The target is a tRNA-binding protein from Bacteroidota. The site the binder occupies is made of several strands and nearby loops, and mixes hydrophobic side chains with polar and positively charged ones.

Target sequence: MNDIITFEDFTKIDLRVGTIIDVNEFPEARYPAYQLTIDFGVLGSRKSSAQITTLYKKEELLNKQIVAIINFPKKQIAKFMSECLVLGAVKGKDVMLLNPETKVANGSIVS

The starting design is a largely helical minibinder of 77 residues: GDAELKEALWDAMDDMTNEEMHALMQLALHSENYFEDMKAYAREVGQEKVVAVLETLTPEQARKFVIDHYEEFSPLY

Predicted structure:
Amino acid sequence: MNDIITFEDFTKIDLRVGTIIDVNEFPEARYPAYQLTIDFGVLGSRKSSAQITTLYKKEELLNKQIVAIINFPKKQIAKFMSECLVLGAVKGKDVMLLNPETKVANGSIVS
Amino acid sequence: GDAELKEALWDAMDDMTNEEMHALMQLALHSENYFEDMKAYAREVGQEKVVAVLETLTPEQARKFVIDHYEEFSPLY
């Protein structure tokens, strides 16, 4: 278990709601994954990758809302640039996306 | 060199679960005795290939390669 943090530490993390607007195969990835394009409203769109192929088909991911950290450094993965970290729960090789319980505006602050 | 050793560790880690990779990363980041703790954890969970490769590494290599793996292949980044 990680050490106790302060509220100030928590505020360093910029968490936002976004909506998946495009999903592509990611054959270059070491582990099976999709490339996602995520709409954060007025903040624009960002790309990410996610190893969510075992539980999700591409069709069911479109228009799904997610929670992401948007203030990590960008990460180059082969020719793909990942621009945010999408949150999920993990079990074994499975990854389960986290989303708002009710639909909210893209770019909404998560706190 | 380092690249070959890193690839060997990463190949061994291909069979680890997300929970096991996360635990190994937590040890690499936060344990004062990270190298011995990483090896002990890998043994405890039955990841013998991971143990074998860790035994060929320096503590600094083991820590770096595990952190690099998590940063590169985090399932959601």

Every structure and every effect on binding described here is computed rather than measured. Each variant makes one mutation in the binder and is compared with the reference, the best design up to that point.

Q: What happens on mutating histidine 69 to phenylalanine?

A: Predicted affinity is about the same, and the starting design remains the reference. In helix 5, His69 lies against target Tyr31 and hydrogen bonds to it. Phe69 keeps the packing without the bond, and elsewhere binder Glu7 loses its salt bridge to target Arg30. A ring against Tyr31 may be enough at this position.

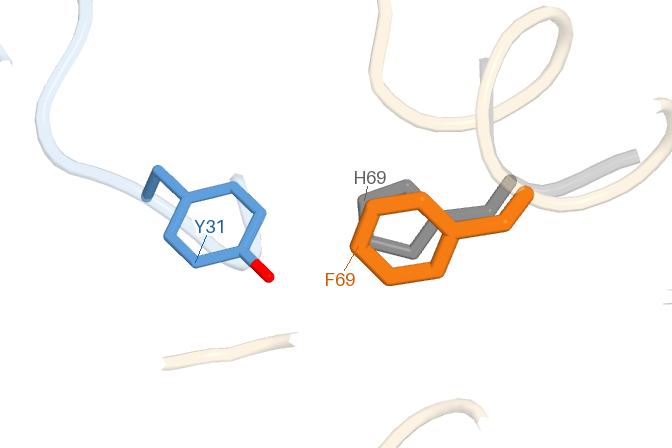
Histidine 69 to phenylalanine beside target Tyr31, with the old side chain gray, the new one orange and the target blue. The close-ups each come from a single predicted structure, whose polar contacts are dashed; the discussion ignores those that don't recur across predictions.

Q: What does reversing a charge, glutamate 71 to lysine, do?

A: Predicted affinity is higher, and this variant becomes the reference. Both versions of this helix 5 residue hydrogen bond to target Lys75 through the backbone, so the contacts do not explain the gain. A longer-range effect of charge is possible.

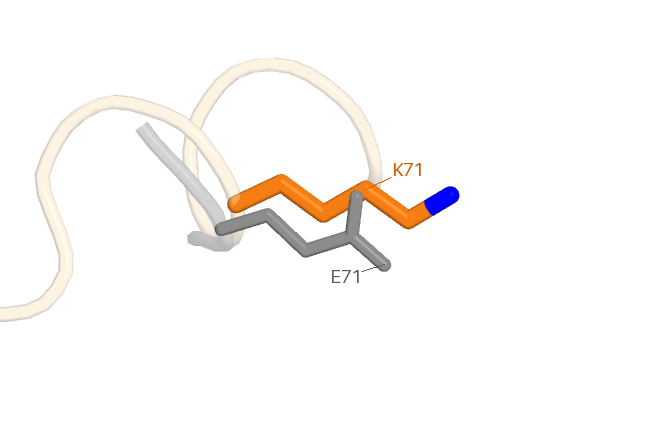
Glutamate 71 to lysine, with no target residue close enough to be drawn.

Q: How does glutamate 72 to tyrosine fare?

A: The variant has lower predicted affinity, so Glu72 stays. The backbone hydrogen bond from this helix 5 position to target Lys75 survives, and the ring finds no new partner. The contacts leave the drop unexplained, though glutamate may suit the positive charge of that lysine.

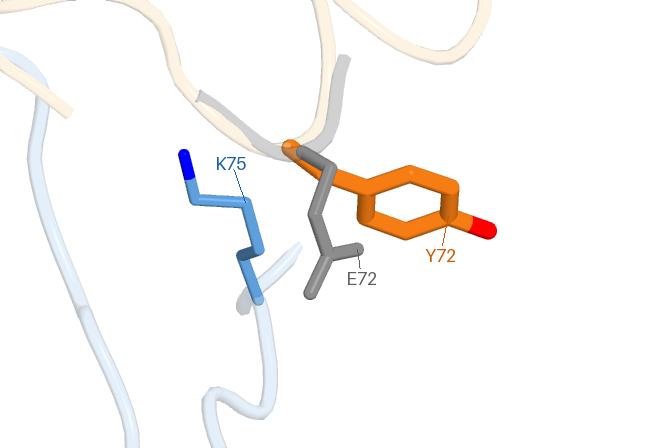
Glutamate 72 to tyrosine, shown with target Lys75.

Q: What follows from leucine 76 to phenylalanine?

A: Predicted affinity holds level, and Leu76 is kept. In the binder's tail, leucine nestles against target Ala50, Val86, Leu87, Gly88 and Val95. Phenylalanine trades Ala50 for target Leu85 and Val90 while preserving the main-chain hydrogen bond with Val86. This hydrophobic patch seems to accept either nonpolar shape.

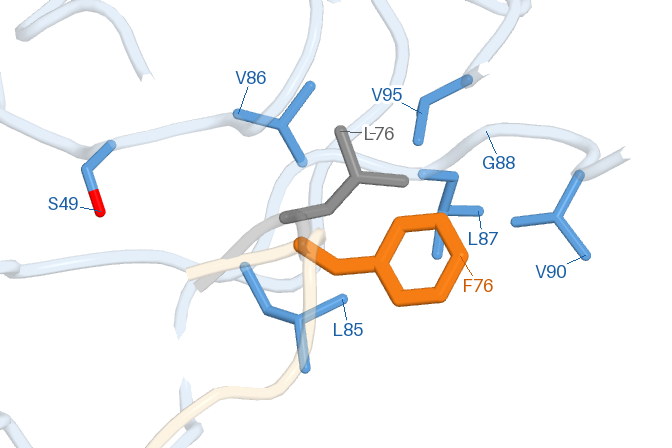
Leucine 76 to phenylalanine among target Leu85, Val86, Leu87, Gly88, Val90 and Val95.

Q: What is the effect of aspartate 11 to tryptophan?

A: It lowers predicted affinity and is not carried forward. Asp11, in helix 1, forms a salt bridge with target Arg30, whereas tryptophan only grazes that arginine. A large aromatic surface apparently cannot replace the charge pair.

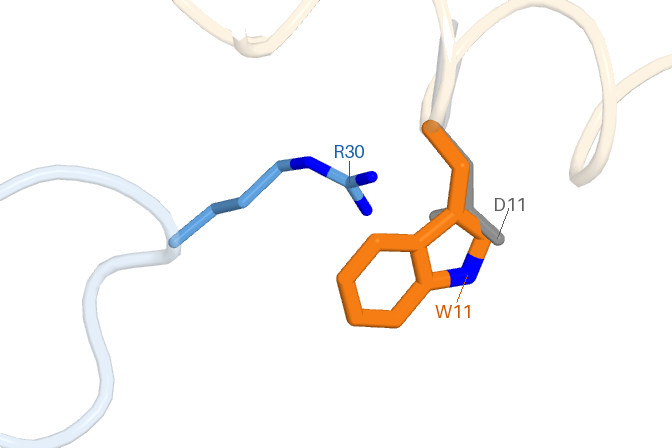
Aspartate 11 to tryptophan, next to target Arg30.

Q: How does lysine 71 to aspartate compare with the reference?

A: Predicted affinity is lower, and Lys71 remains. Asp71 keeps the backbone hydrogen bond to target Lys75, but binder Glu72 loses its own, and binder His69 loses both its bond and its packing with target Tyr31. Since glutamate also trails lysine, negative charge seems unfavorable here, and aspartate may additionally unsettle helix 5.

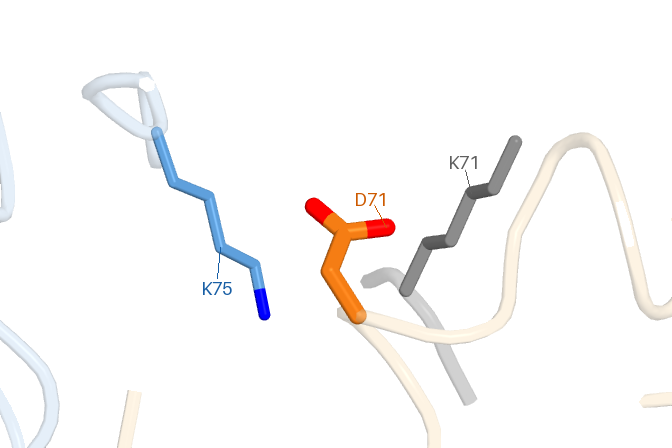
Lysine 71 to aspartate, shown with target Lys75.

Q: What about glutamate 19 to tyrosine?

A: Predicted affinity is much lower, so Glu19 is retained. From helix 2, the glutamate rests against target Val90 and Lys91 and hydrogen bonds to the backbone of target Gly92. The variant cannot be placed reliably on the target, so its contacts are unknown. Tyrosine may be too bulky to reproduce that fit.

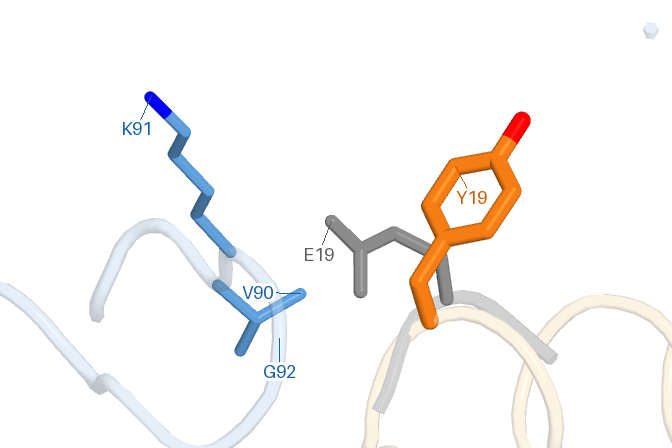
Glutamate 19 to tyrosine, with target Val90, Lys91 and Gly92.

Q: What does tyrosine 77 to threonine do at the binder's last residue?

A: It leaves predicted affinity about the same, and Tyr77 stays. Tyrosine packs against target Phe72, Lys75 and Leu85 and hydrogen bonds to the backbone of target Pro73. Threonine gives these up, keeps the main-chain pairing with target Ser49, and makes a side-chain bond to Ser49 and a backbone bond to target Ser82. Binder Ser74 gains a backbone bond to target Gln51, while binder Glu72 and Leu76 lose theirs to target Lys75 and Val86. Gains and losses appear to cancel.

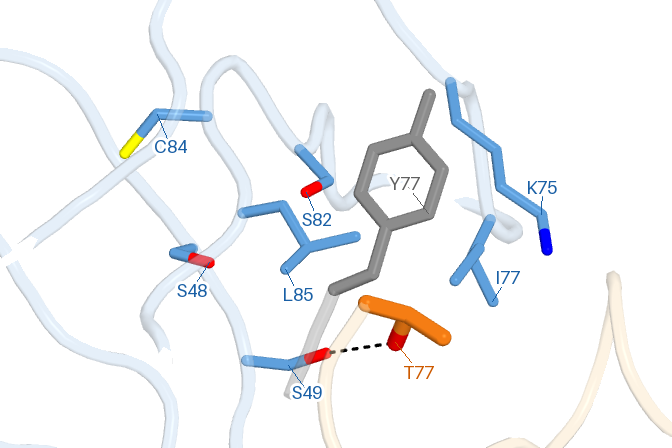
Tyrosine 77 to threonine among target Ser48, Ser49, Lys75, Ser82 and Leu85.

Q: What comes of proline 75 to arginine?

A: The result is lower predicted affinity, and Pro75 is kept. Either tail residue packs against target Gln51 and pairs with its backbone. Arginine also reaches target Val95, and new hydrogen bonds join binder Asn18 to target Asp94 and binder Leu76 to target Ser48. These added contacts do not account for the decline; perhaps proline's rigid ring holds the tail in a useful shape.

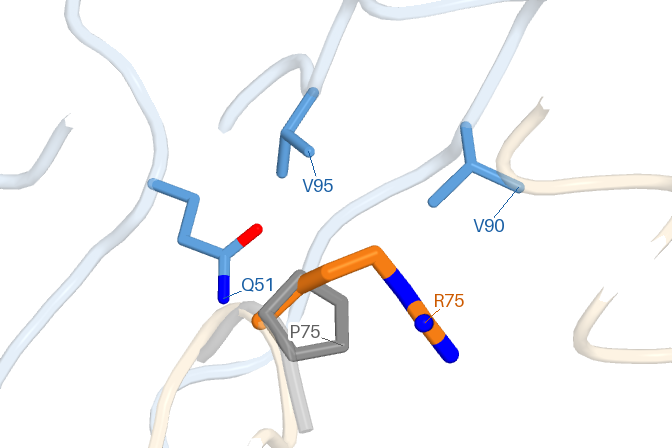
Proline 75 to arginine, with target Gln51, Val90 and Val95.

Q: How does the design respond to aspartate 14 to valine?

A: Its predicted affinity falls, so Asp14 stays. This helix 1 aspartate forms a salt bridge with target Arg30 and a hydrogen bond with target Tyr31. Valine loses both, retaining the packing against Tyr31 and a backbone bond to target Lys93. Binder Trp10 and Met21 now lean on Arg30 and Tyr31 respectively, which seemingly does not repay the polar losses.

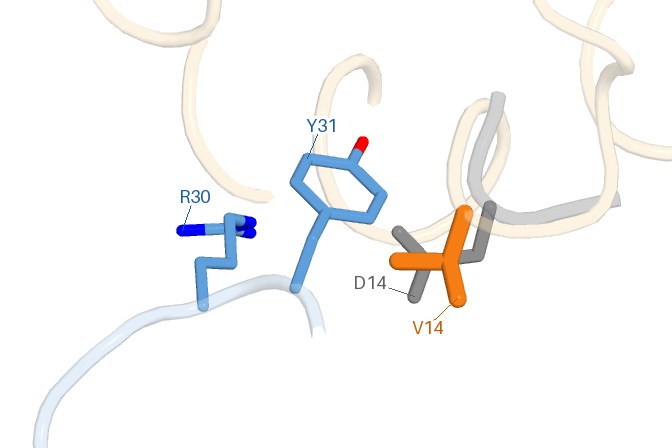
Aspartate 14 to valine, beside target Arg30 and Tyr31.

Q: What happens with methionine 16 to aspartate?

A: Predicted affinity drops sharply, and the reference is unchanged. Met16, in the loop between helices 1 and 2, hydrogen bonds to target Lys93 through its backbone. No dependable bound arrangement emerges for the variant. Since that bond does not use the side chain, methionine may matter by supporting the binder's own fold.

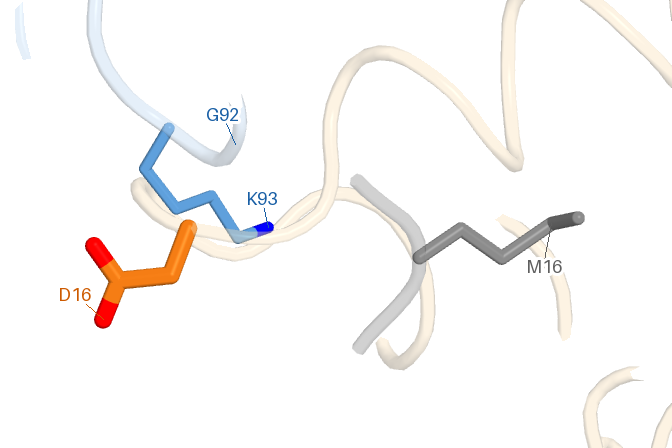
Methionine 16 to aspartate, with the variant laid onto the earlier design's pose beside target Gly92 and Lys93.

Q: And aspartate 15 to glutamine?

A: There is little change in predicted affinity, so Asp15 remains. Both side chains merely brush target Lys93 from the end of helix 1, which suggests that the charge contributes little here.

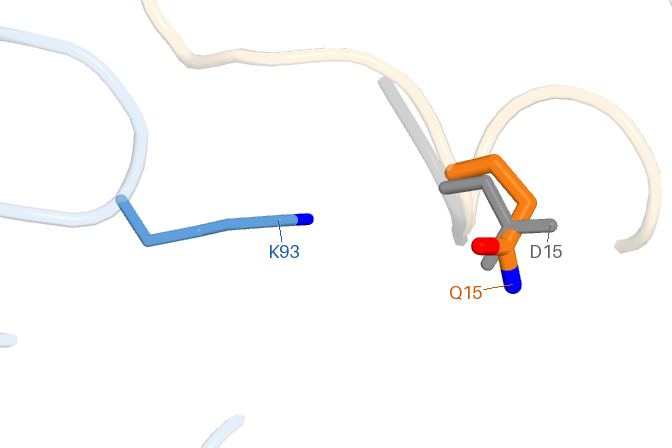
Aspartate 15 to glutamine, near target Lys93.

Q: How does leucine 76 to tyrosine turn out?

A: Predicted affinity is lower, and leucine is retained. Tyrosine keeps the main-chain bond with target Val86 and packs against it and target Leu85, but loses target Ala50, Leu87, Gly88 and Val95. Elsewhere, binder Asn18 gains a bond to the backbone of target Asp94. Because phenylalanine is tolerated, the likely trouble is the added hydroxyl in a hydrophobic patch.

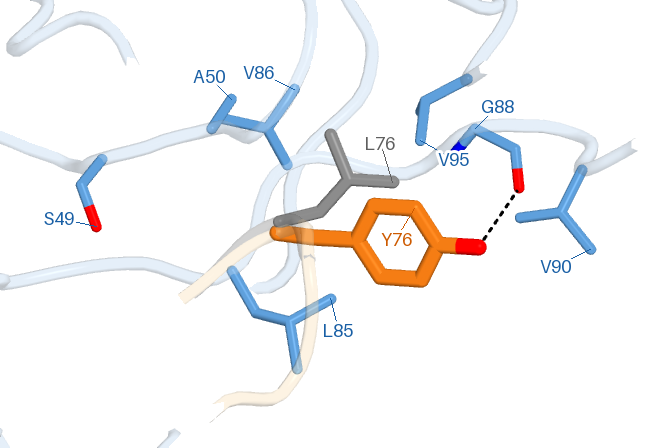
Leucine 76 to tyrosine among target Ala50, Leu85, Val86, Gly88, Val90 and Val95.

Q: What results from histidine 69 to glutamate?

A: This variant is lower in predicted affinity, so His69 stays. Histidine packs against target Tyr31 and bonds to it, while the glutamate variant's placement is too uncertain to assign contacts. Taken with the phenylalanine result, this suggests that a ring suits the position better than a flexible acid.

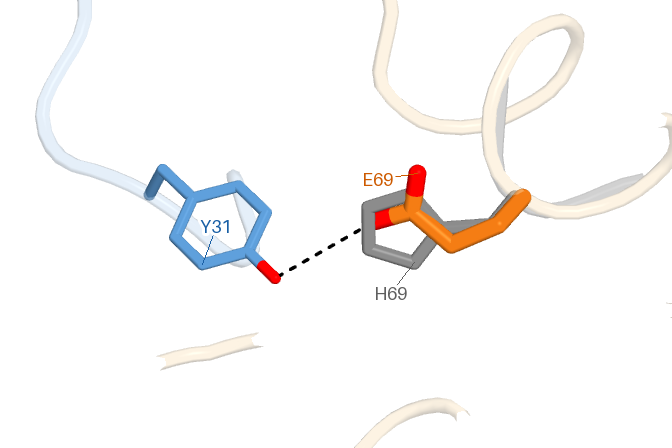
Histidine 69 to glutamate, shown with target Tyr31.

Q: What is the effect of threonine 17 to tyrosine?

A: Predicted affinity rises, and the variant, carrying Tyr17 and Lys71, becomes the reference. In the loop after helix 1, threonine touches only target Gly92. Tyrosine extends the packing to target Lys93, plausibly because its broad ring can lie along the nonpolar part of the lysine.

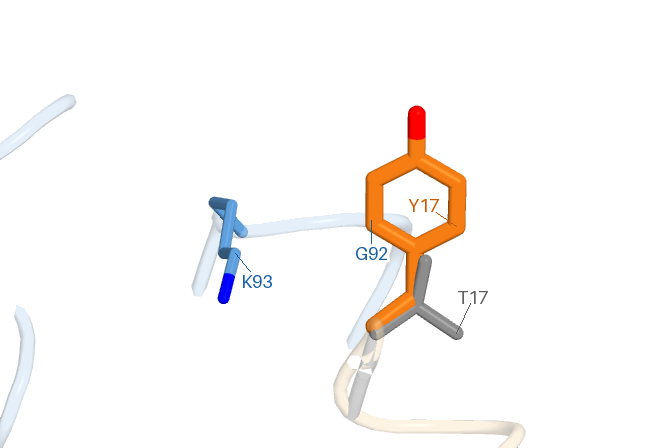
Threonine 17 to tyrosine, beside target Gly92 and Lys93.

Q: With Tyr17 in place, what does aspartate 15 to glutamine do?

A: Predicted affinity is again essentially unchanged, and Asp15 is kept. Either residue still makes only glancing contact with target Lys93, so the nearby tyrosine does not seem to give this position a larger role.

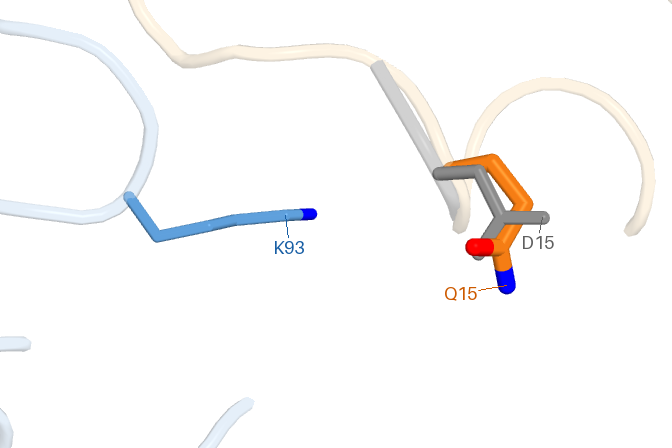
Aspartate 15 to glutamine, shown with target Lys93.

Q: How does serine 74 to histidine fare?

A: Predicted affinity is much higher, and His74 joins Tyr17 and Lys71 in the new reference. At the start of the tail, serine scarcely reaches target Gln51 and Lys75, whereas histidine settles against target Leu85. Binder Leu76 gains a backbone bond to target Ser48, while binder His69 stops packing against target Tyr31 and binder Tyr77 loses a bond to target Ser49 but keeps their main-chain pairing. Covering the leucine with a ring probably drives the gain, though the other shifts may contribute.

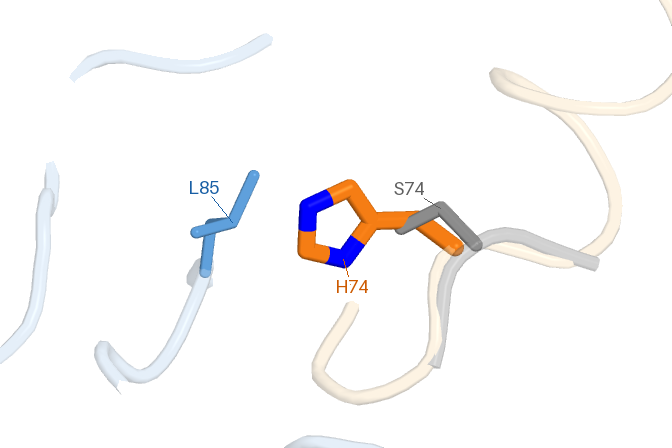
Serine 74 to histidine, next to target Leu85.

Q: What follows from lysine 71 to arginine?

A: The two are comparable in predicted affinity, and Lys71 stays. Arginine preserves both the positive charge and the backbone bond to target Lys75. With both acidic residues faring worse than lysine, charge appears to matter more here than exact shape.

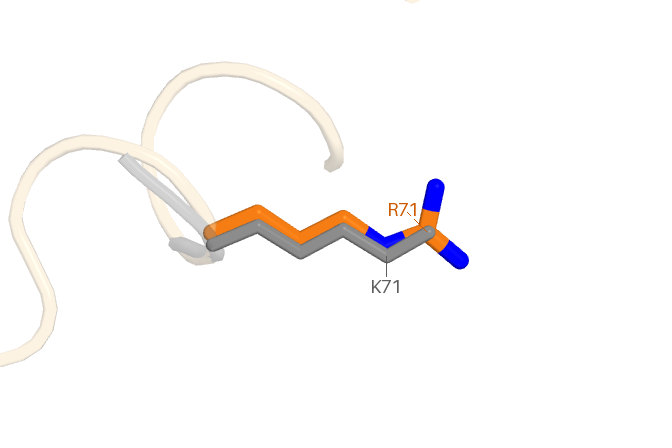
Lysine 71 to arginine, with no target residue near enough to show.

Q: What does methionine 25 to alanine do?

A: Predicted affinity stays about level, and Met25 is retained. Neither residue makes lasting contact with the target from this helix 2 position. Binder Met21 and His69 gain packing against target Tyr31, without evident benefit.

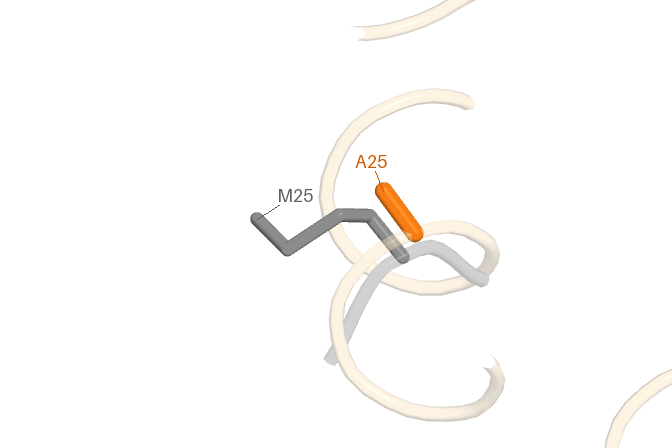
Methionine 25 to alanine, with no target residue within drawing distance.

The best design overall combines threonine 17 to tyrosine, glutamate 71 to lysine and serine 74 to histidine. Its predicted affinity is much higher than that of the starting design, and its interface is modelled with confidence.

Final sequence: GDAELKEALWDAMDDMYNEEMHALMQLALHSENYFEDMKAYAREVGQEKVVAVLETLTPEQARKFVIDHYKEFHPLY

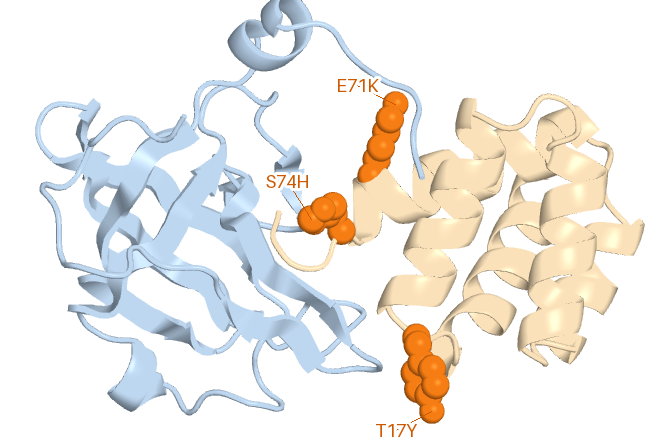
The whole final complex, with the target pale blue, the binder pale orange and the side chains that differ from the start as orange spheres.

Against this target, the predictions favor aspartates at binder positions 11 and 14 to meet target Arg30, and a ring, histidine or phenylalanine, at binder position 69 beside target Tyr31. Along target Val90 to Lys93, they favor an aromatic side chain at binder position 17, with Met16 and Glu19 preserved and Asn18 supplying hydrogen bonds. Toward the binder's end, they favor a positive charge at 71, glutamate at 72, histidine at 74 to cover target Leu85, proline at 75 and a nonpolar side chain at 76, while the tail's backbone pairs with target Ser49, Gln51 and Val86. Binder positions 15, 25 and 77 tolerate the replacements tried.

The predictions weigh most heavily against aspartate at binder position 16 and tyrosine at 19. They also disfavor trading the acids at 11, 14 or 72 for hydrophobic or aromatic residues, placing an acid at 69 or 71, replacing Pro75 with arginine, and bringing a tyrosine hydroxyl into the hydrophobic patch that receives Leu76.